The surface this binder covered was a helical patch on a rhodanese domain-containing protein from Acuticoccus sediminis, where aliphatic and aromatic side chains lay among several charged ones. The binder was a helical miniprotein of 63 residues.

Target sequence: MTRQVFRHIDVADALTLLDSPGIRVFDIRDKGSYDKRHVDGARHLTILDFETVIKTTARDTVVLVYCYHGFASQEYAAAFCDFGFQTVYSLDGGFEAWAQAVDQPPVRGDAGWLARGQRGAAPRHAAAG

Starting binder: MSKEEIVKLIKELLDKLEKKFKKQGDDFQYKLVKFYKKELKRMAKNADRDALIKFYEKIKKLL

Modelled complex:
Amino acid sequence: MTRQVFRHIDVADALTLLDSPGIRVFDIRDKGSYDKRHVDGARHLTILDFETVIKTTARDTVVLVYCYHGFASQEYAAAFCDFGFQTVYSLDGGFEAWAQAVDQPPVRGDAGWLARGQRGAAPRHAAAG
Amino acid sequence: MSKEEIVKLIKELLDKLEKKFKKQGDDFQYKLVKFYKKELKRMAKNADRDALIKFYEKIKKLL
């Protein structure tokens, strides 16, 4: 059985990934944060539930794990891989990045990309008029 | 019981369980306990005391 290494995924790609049929999304933040707001369809996952999830979820299930900022979820993602899950993602930037993207979507043309391109070139776009 | 006291008890219990499952050749439980030991640091910082007590009670039954 081939052991996999988990993959990093950013919010933009994760939004597309969330459309995958049968995907399981796990929120490993504290219960209070999960109850206040979570990624649509995410299940709260704690150390109390982890064994049950491992035993009851098919190994070919696409798994996305997220935490607050994308660091703790890497440990959970690695653990899913250790137990034979074939496709596991950890969300870079965590819930904070996801919420920011959903609440303040990028300006048309990908605001993050435009901002990087404009740091040294902003007058070029303004001069085009 | 303080959160620090319950974390110490959990660590001691996980150390015992790791030795038990390694000796028994129970690879699934052995890997699971190793993951629990790594996760305990994060839980000690971020989980509430009630969650830690529930976890302790759950894994204590495995002895």

All structures and binding outcomes described here were computed, and none was measured.

At the start, the binder's second helix ran across target residues Ile47, Phe50, Tyr76 and Phe83, while its third helix met the target's Ile47 and Leu48. Each design made one or two replacements in the parent, meaning the best binder so far, and was compared with it.

The first design carried Leu62His, near the end of the third helix, where the leucine had no lasting contact with the target. Predicted affinity was essentially unchanged, and the starting binder remained the parent. The histidine only grazed the target's Glu51, probably too lightly to matter.

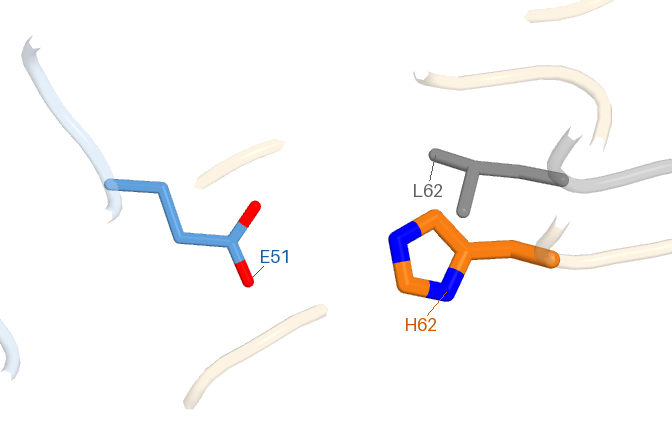
Leu62His beside target Glu51, with the old side chain in gray, the new one in orange and the target's residues in blue. Each close-up shows one of several predicted models, with close polar atoms joined by dashes; the discussion ignores those that don't recur across predictions.

The second design combined Asp48Ser, at a loop position that did not engage the target, with Lys54Ala in the third helix, where the lysine had rested against target Leu48. Predicted affinity rose, and this became the parent. Binder Ser48 stayed clear of the target, and Ala54 only brushed target Leu48. The contacts do not explain the gain, and neither replacement can be credited alone.

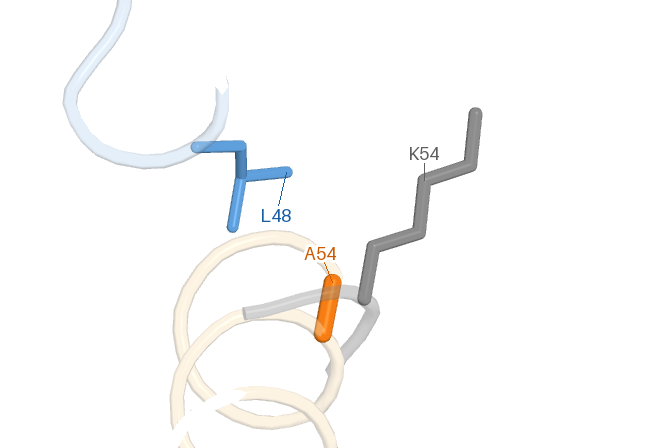
Lys54Ala next to target Leu48.

Next came Gln29Ser and Phe35Tyr, both in the second helix. The glutamine had formed a hydrogen bond with target Glu51, and the phenylalanine had nestled against target Phe50, Tyr76 and Ala79. The pair was predicted to weaken binding greatly and was dropped. The serine lost the hydrogen bond, and the tyrosine kept only Ala79. A hydroxyl may fit poorly in that nonpolar spot, though the missing bond could also be responsible.

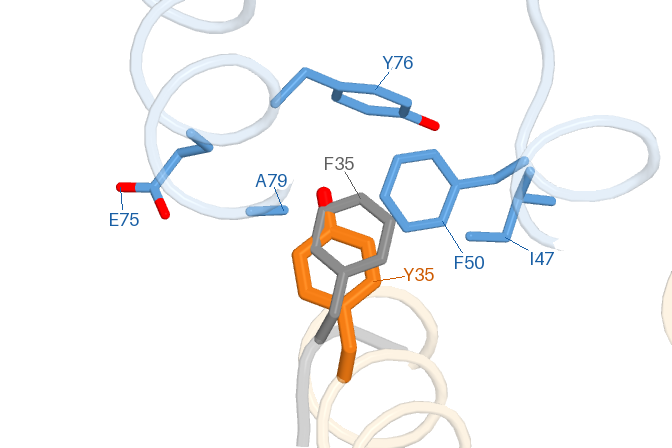
Phe35Tyr among target Ile47, Phe50, Glu75, Tyr76 and Ala79.

Lys19Ala shortened a first-helix residue that lay away from the interface. The design performed like its parent in silico and was not kept. The alanine was also out of the target's reach, which likely explains the indifference.

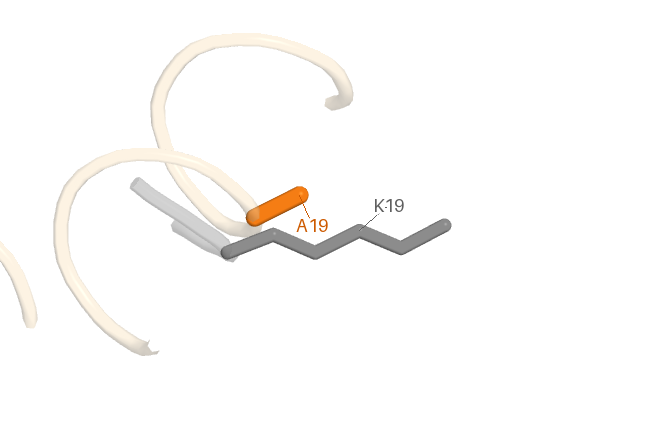
Lys19Ala, with no target residue near enough to be drawn.

Glu39Asp shortened an acidic side chain in the second helix that had touched target Ile47 and Tyr76 and hydrogen-bonded to the latter. Predicted affinity fell, so the glutamate stayed. The aspartate preserved those contacts but put its negative charge near target Glu75. Binder Arg42 also shifted, leaving target Ala72 for hydrogen bonds to the target's Tyr76 and Ile28 backbone. Repulsion between the acids plausibly outweighed these new bonds.

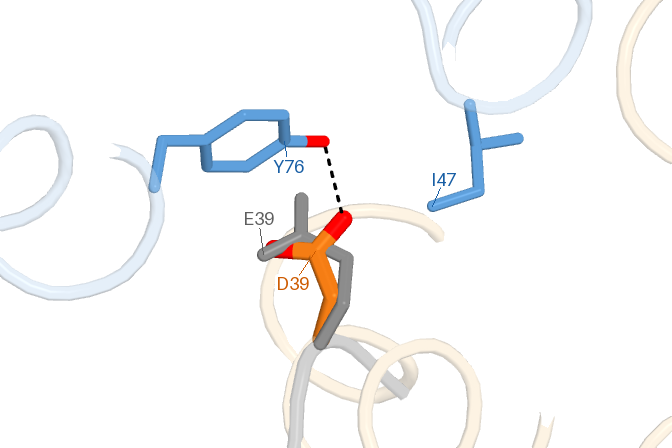
Glu39Asp with target Ile47 and Tyr76.

Leu32Ala and Lys58Asn were tried together. The leucine, in the second helix, had sat against target Phe50, Glu51 and Phe83, and the lysine, in the third, against target Leu48. This design underperformed in silico and was set aside. The asparagine still reached Leu48, whereas the alanine managed only a faint touch on Phe83. Lost hydrophobic packing at binder position 32 seems the likelier cause, although it was not tested separately.

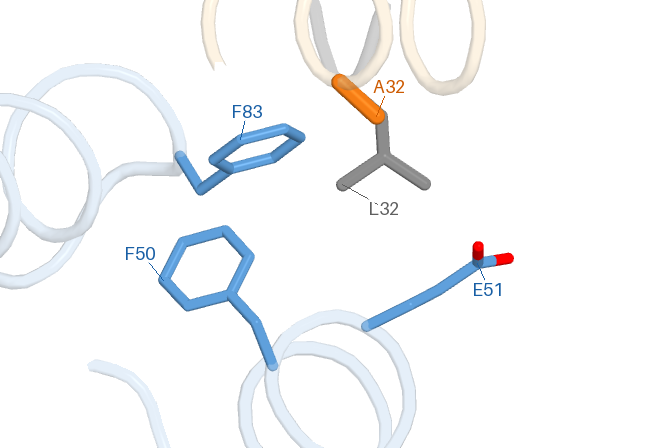
Leu32Ala facing target Phe50, Glu51 and Phe83.

Another pair, Lys31Val and Tyr36Met, altered the second helix. The lysine had leaned on target Phe83 and hydrogen-bonded to the backbone of target Asp82, while the tyrosine had contacted target Ile47. Predicted affinity held level, and the parent stood. The valine gave up the hydrogen bond but still met Phe83, and the methionine still met Ile47, suggesting that other nonpolar surfaces could serve at these positions.

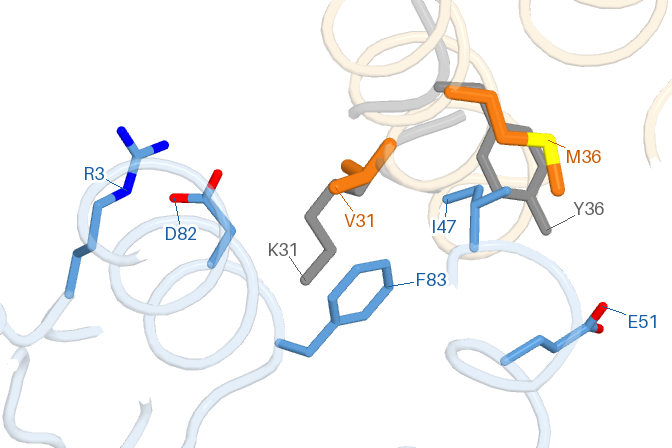
Lys31Val and Tyr36Met with target Arg3, Ile47, Glu51, Asp82 and Phe83.

Lys31Arg changed only that same lysine, the neighbor of target Asp82 and Phe83. No real change in binding was predicted, and the lysine was retained. The arginine lay against both residues without the backbone hydrogen bond and came near the positive charge of target Arg3. Elsewhere, binder Lys38 gained a salt bridge to target Glu75, so gains and losses may have canceled.

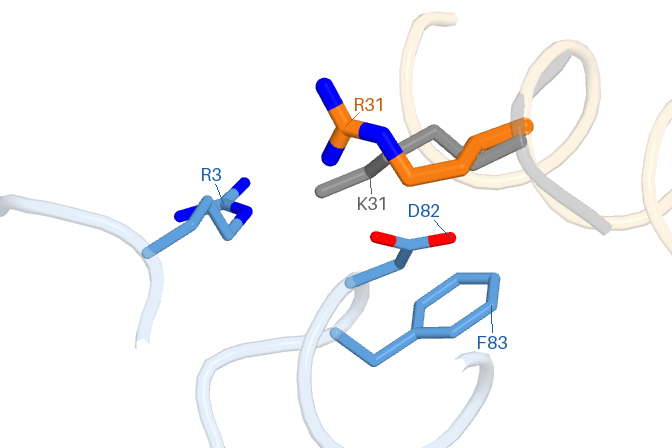
Lys31Arg near target Arg3, Asp82 and Phe83.

Glu39Gln put an amide in place of the acid that contacted target Ile47 and hydrogen-bonded to target Tyr76. The replacement was predicted to strengthen binding, and the design became the new parent. The glutamine kept its packing against both residues and now hydrogen-bonded to target Glu75, which also gained a salt bridge from binder Arg42. Glutamine has glutamate's reach without its charge, and it can donate a hydrogen bond. Together with the aspartate result, this suggests that a negative charge was unwelcome near Glu75.

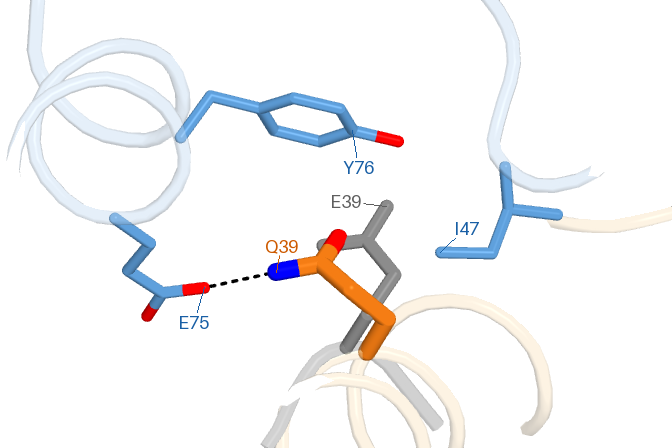
Glu39Gln with target Ile47, Glu75 and Tyr76.

Phe55Tyr added a hydroxyl to a third-helix ring that had covered target Ile47 and Leu48. It was expected to reduce affinity and was not adopted. The tyrosine contacted only Ile47, while binder Lys38 settled against target Glu75. A polar group may have been costly beside these aliphatic side chains, which offer it no hydrogen-bonding partner.

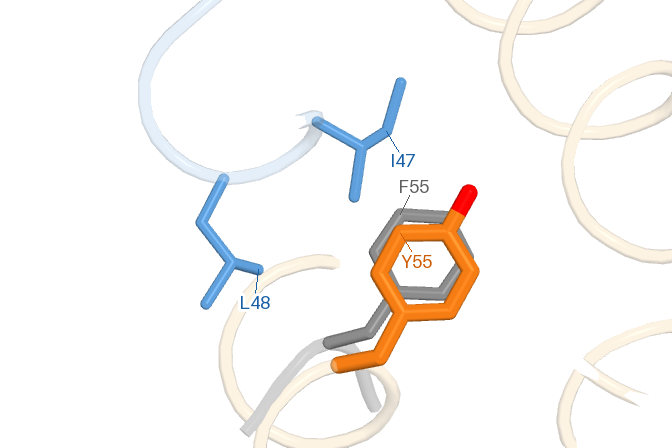
Phe55Tyr beside target Ile47 and Leu48.

Tyr30Phe removed a hydroxyl from a second-helix residue that had no persistent partner on the target. Predicted affinity stayed about where it was, leaving the parent in place. The phenylalanine found no partner either, so the interface probably felt little difference.

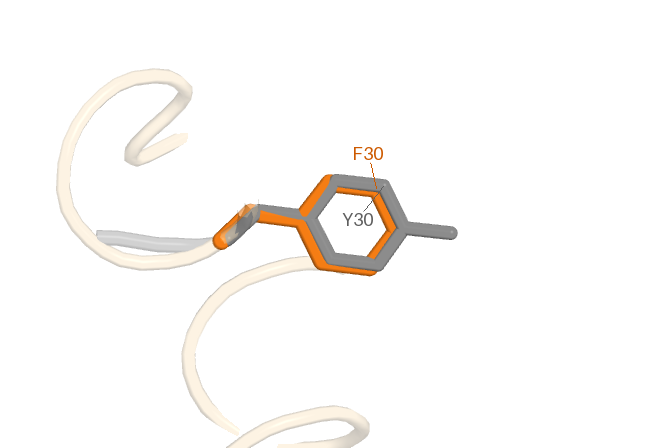
Tyr30Phe, with no target residue close enough to show.

Phe55Leu exchanged the ring over target Ile47 and Leu48 for a branched aliphatic side chain. In silico, the design roughly matched the parent, which was kept. The leucine touched only Ile47, and binder Phe35 lost its own contact with that residue. Because leucine and tyrosine both let go of Leu48, polarity explains the tyrosine's result better than that lost contact does.

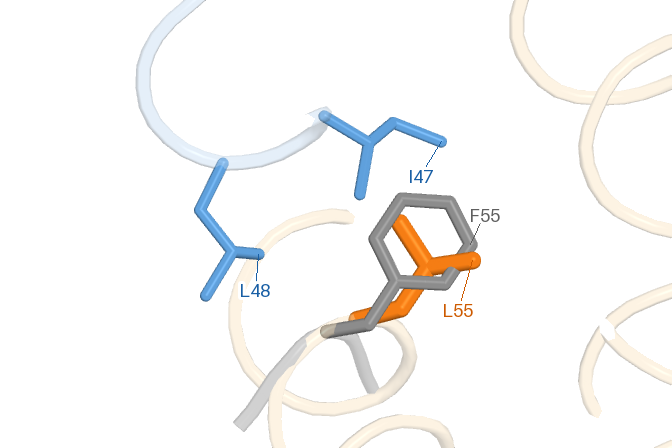
Phe55Leu beside target Ile47 and Leu48.

Ala54Asn and Phe55Ala changed adjacent residues of the third helix. The alanine had skimmed target Leu48, and the phenylalanine had lain across both it and target Ile47. Predicted affinity fell sharply, and both replacements were discarded. Binder Asn54 made no stable contact, and Ala55 scarcely reached target Leu48. Removing a large hydrophobic side chain probably uncovered this patch, though the asparagine may have contributed.

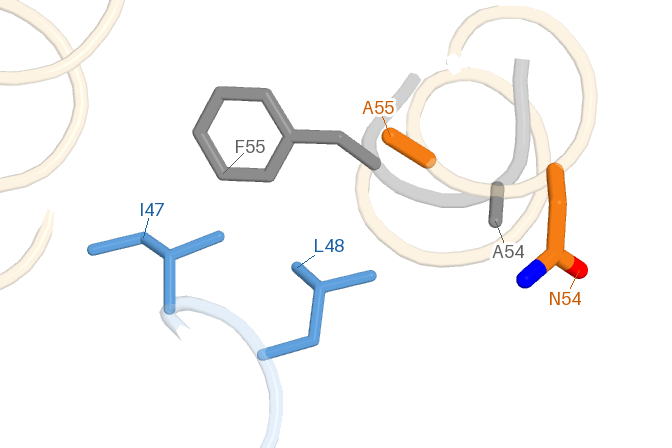
Phe55Ala and Ala54Asn with target Ile47 and Leu48.

Arg42Glu reversed the charge of a second-helix residue that had rested on target Ala72 and Glu75 and formed a salt bridge with the latter. The design underperformed its parent in silico, so the arginine stayed. The glutamate had no sustained contact with the target, as might be expected of a shorter side chain repelled by Glu75.

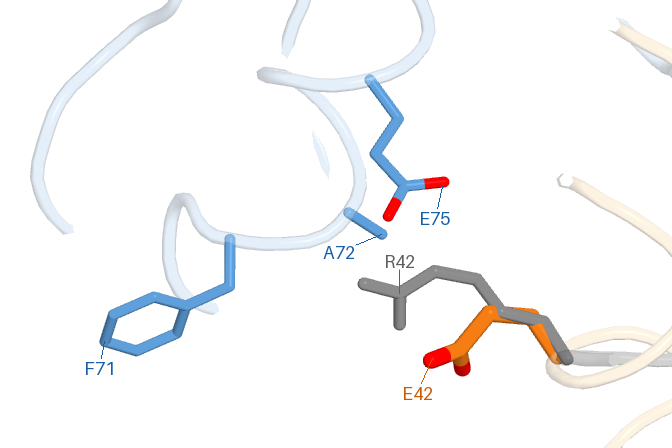
Arg42Glu near target Phe71, Ala72 and Glu75.

Phe28Asp and Gln39Asn both fell in the second helix. The phenylalanine had spanned the target's Glu51, Ile54, Lys55 and Phe83, and the glutamine had touched target Ile47 and Tyr76 while hydrogen-bonding to target Glu75. The combination was expected to reduce affinity severely and was not carried forward. The aspartate retained only Phe83, and the asparagine merely lay against Glu75. Binder Lys38 took over from Arg42 in the salt bridge to Glu75, while binder Phe35 and Lys58 lost contact with target Ile47 and Leu48, respectively. Trading a broad ring for a small acid and shortening the amide could each have hurt, and their effects cannot be separated.

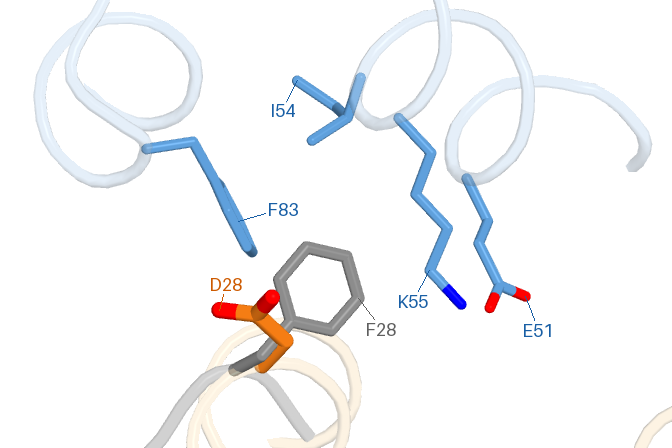
Phe28Asp among target Glu51, Ile54, Lys55 and Phe83.

Phe55His placed an imidazole where the phenyl ring had met target Ile47 and Leu48. Binding was predicted to weaken, and the phenylalanine remained. Like tyrosine and leucine, histidine contacted only Ile47. Of those three, only the wholly nonpolar leucine was tolerated, which suggests that hydrophobic character mattered more here than aromaticity.

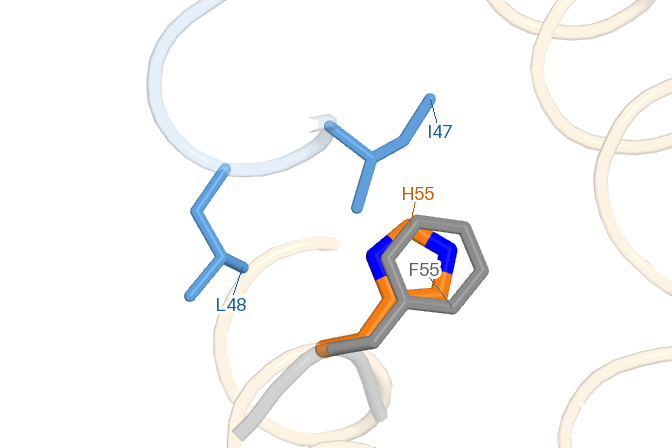
Phe55His beside target Ile47 and Leu48.

The best design overall was the ninth, carrying Glu39Gln, Asp48Ser and Lys54Ala. It outperformed the starting binder in silico, and its interface was predicted with confidence.

Final binder: MSKEEIVKLIKELLDKLEKKFKKQGDDFQYKLVKFYKKQLKRMAKNASRDALIAFYEKIKKLL

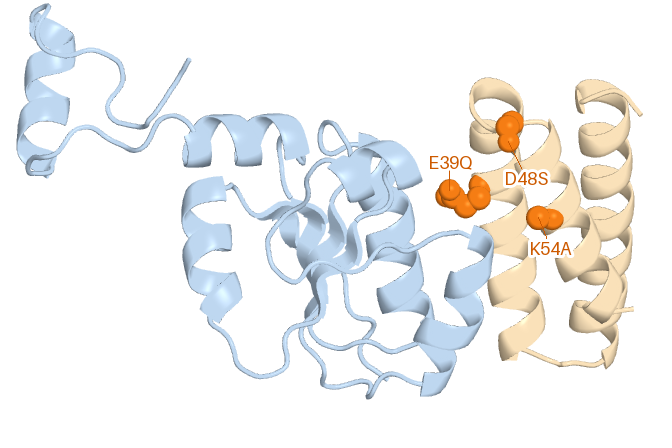
The whole final complex, with the target in pale blue, the binder in pale orange and the side chains that differ from the start as orange spheres.

Against this target, the predictions favor a binder with a substantial hydrophobic face. Binder Phe28, Leu32 and Phe35 covered the area around target Phe50, Tyr76 and Phe83, while binder Tyr36, Met43 and Phe55 gathered around target Ile47. Position 55 appears to need a large nonpolar side chain, with phenylalanine or leucine preferred over tyrosine or histidine. Shrinking or adding polarity to the residues at 28, 32 and 35 also looks unfavorable, though that evidence came entirely from paired replacements.

Near target Glu75, the predictions favor a long, neutral hydrogen-bond donor at binder position 39, namely glutamine, and a positive arginine at 42, with acids avoided at both. Serine at binder position 48 and alanine at 54 are favored as a pair, for no evident structural reason. Binder positions 19, 30, 31, 36 and 62 tolerated the replacements tried, with no predicted gain.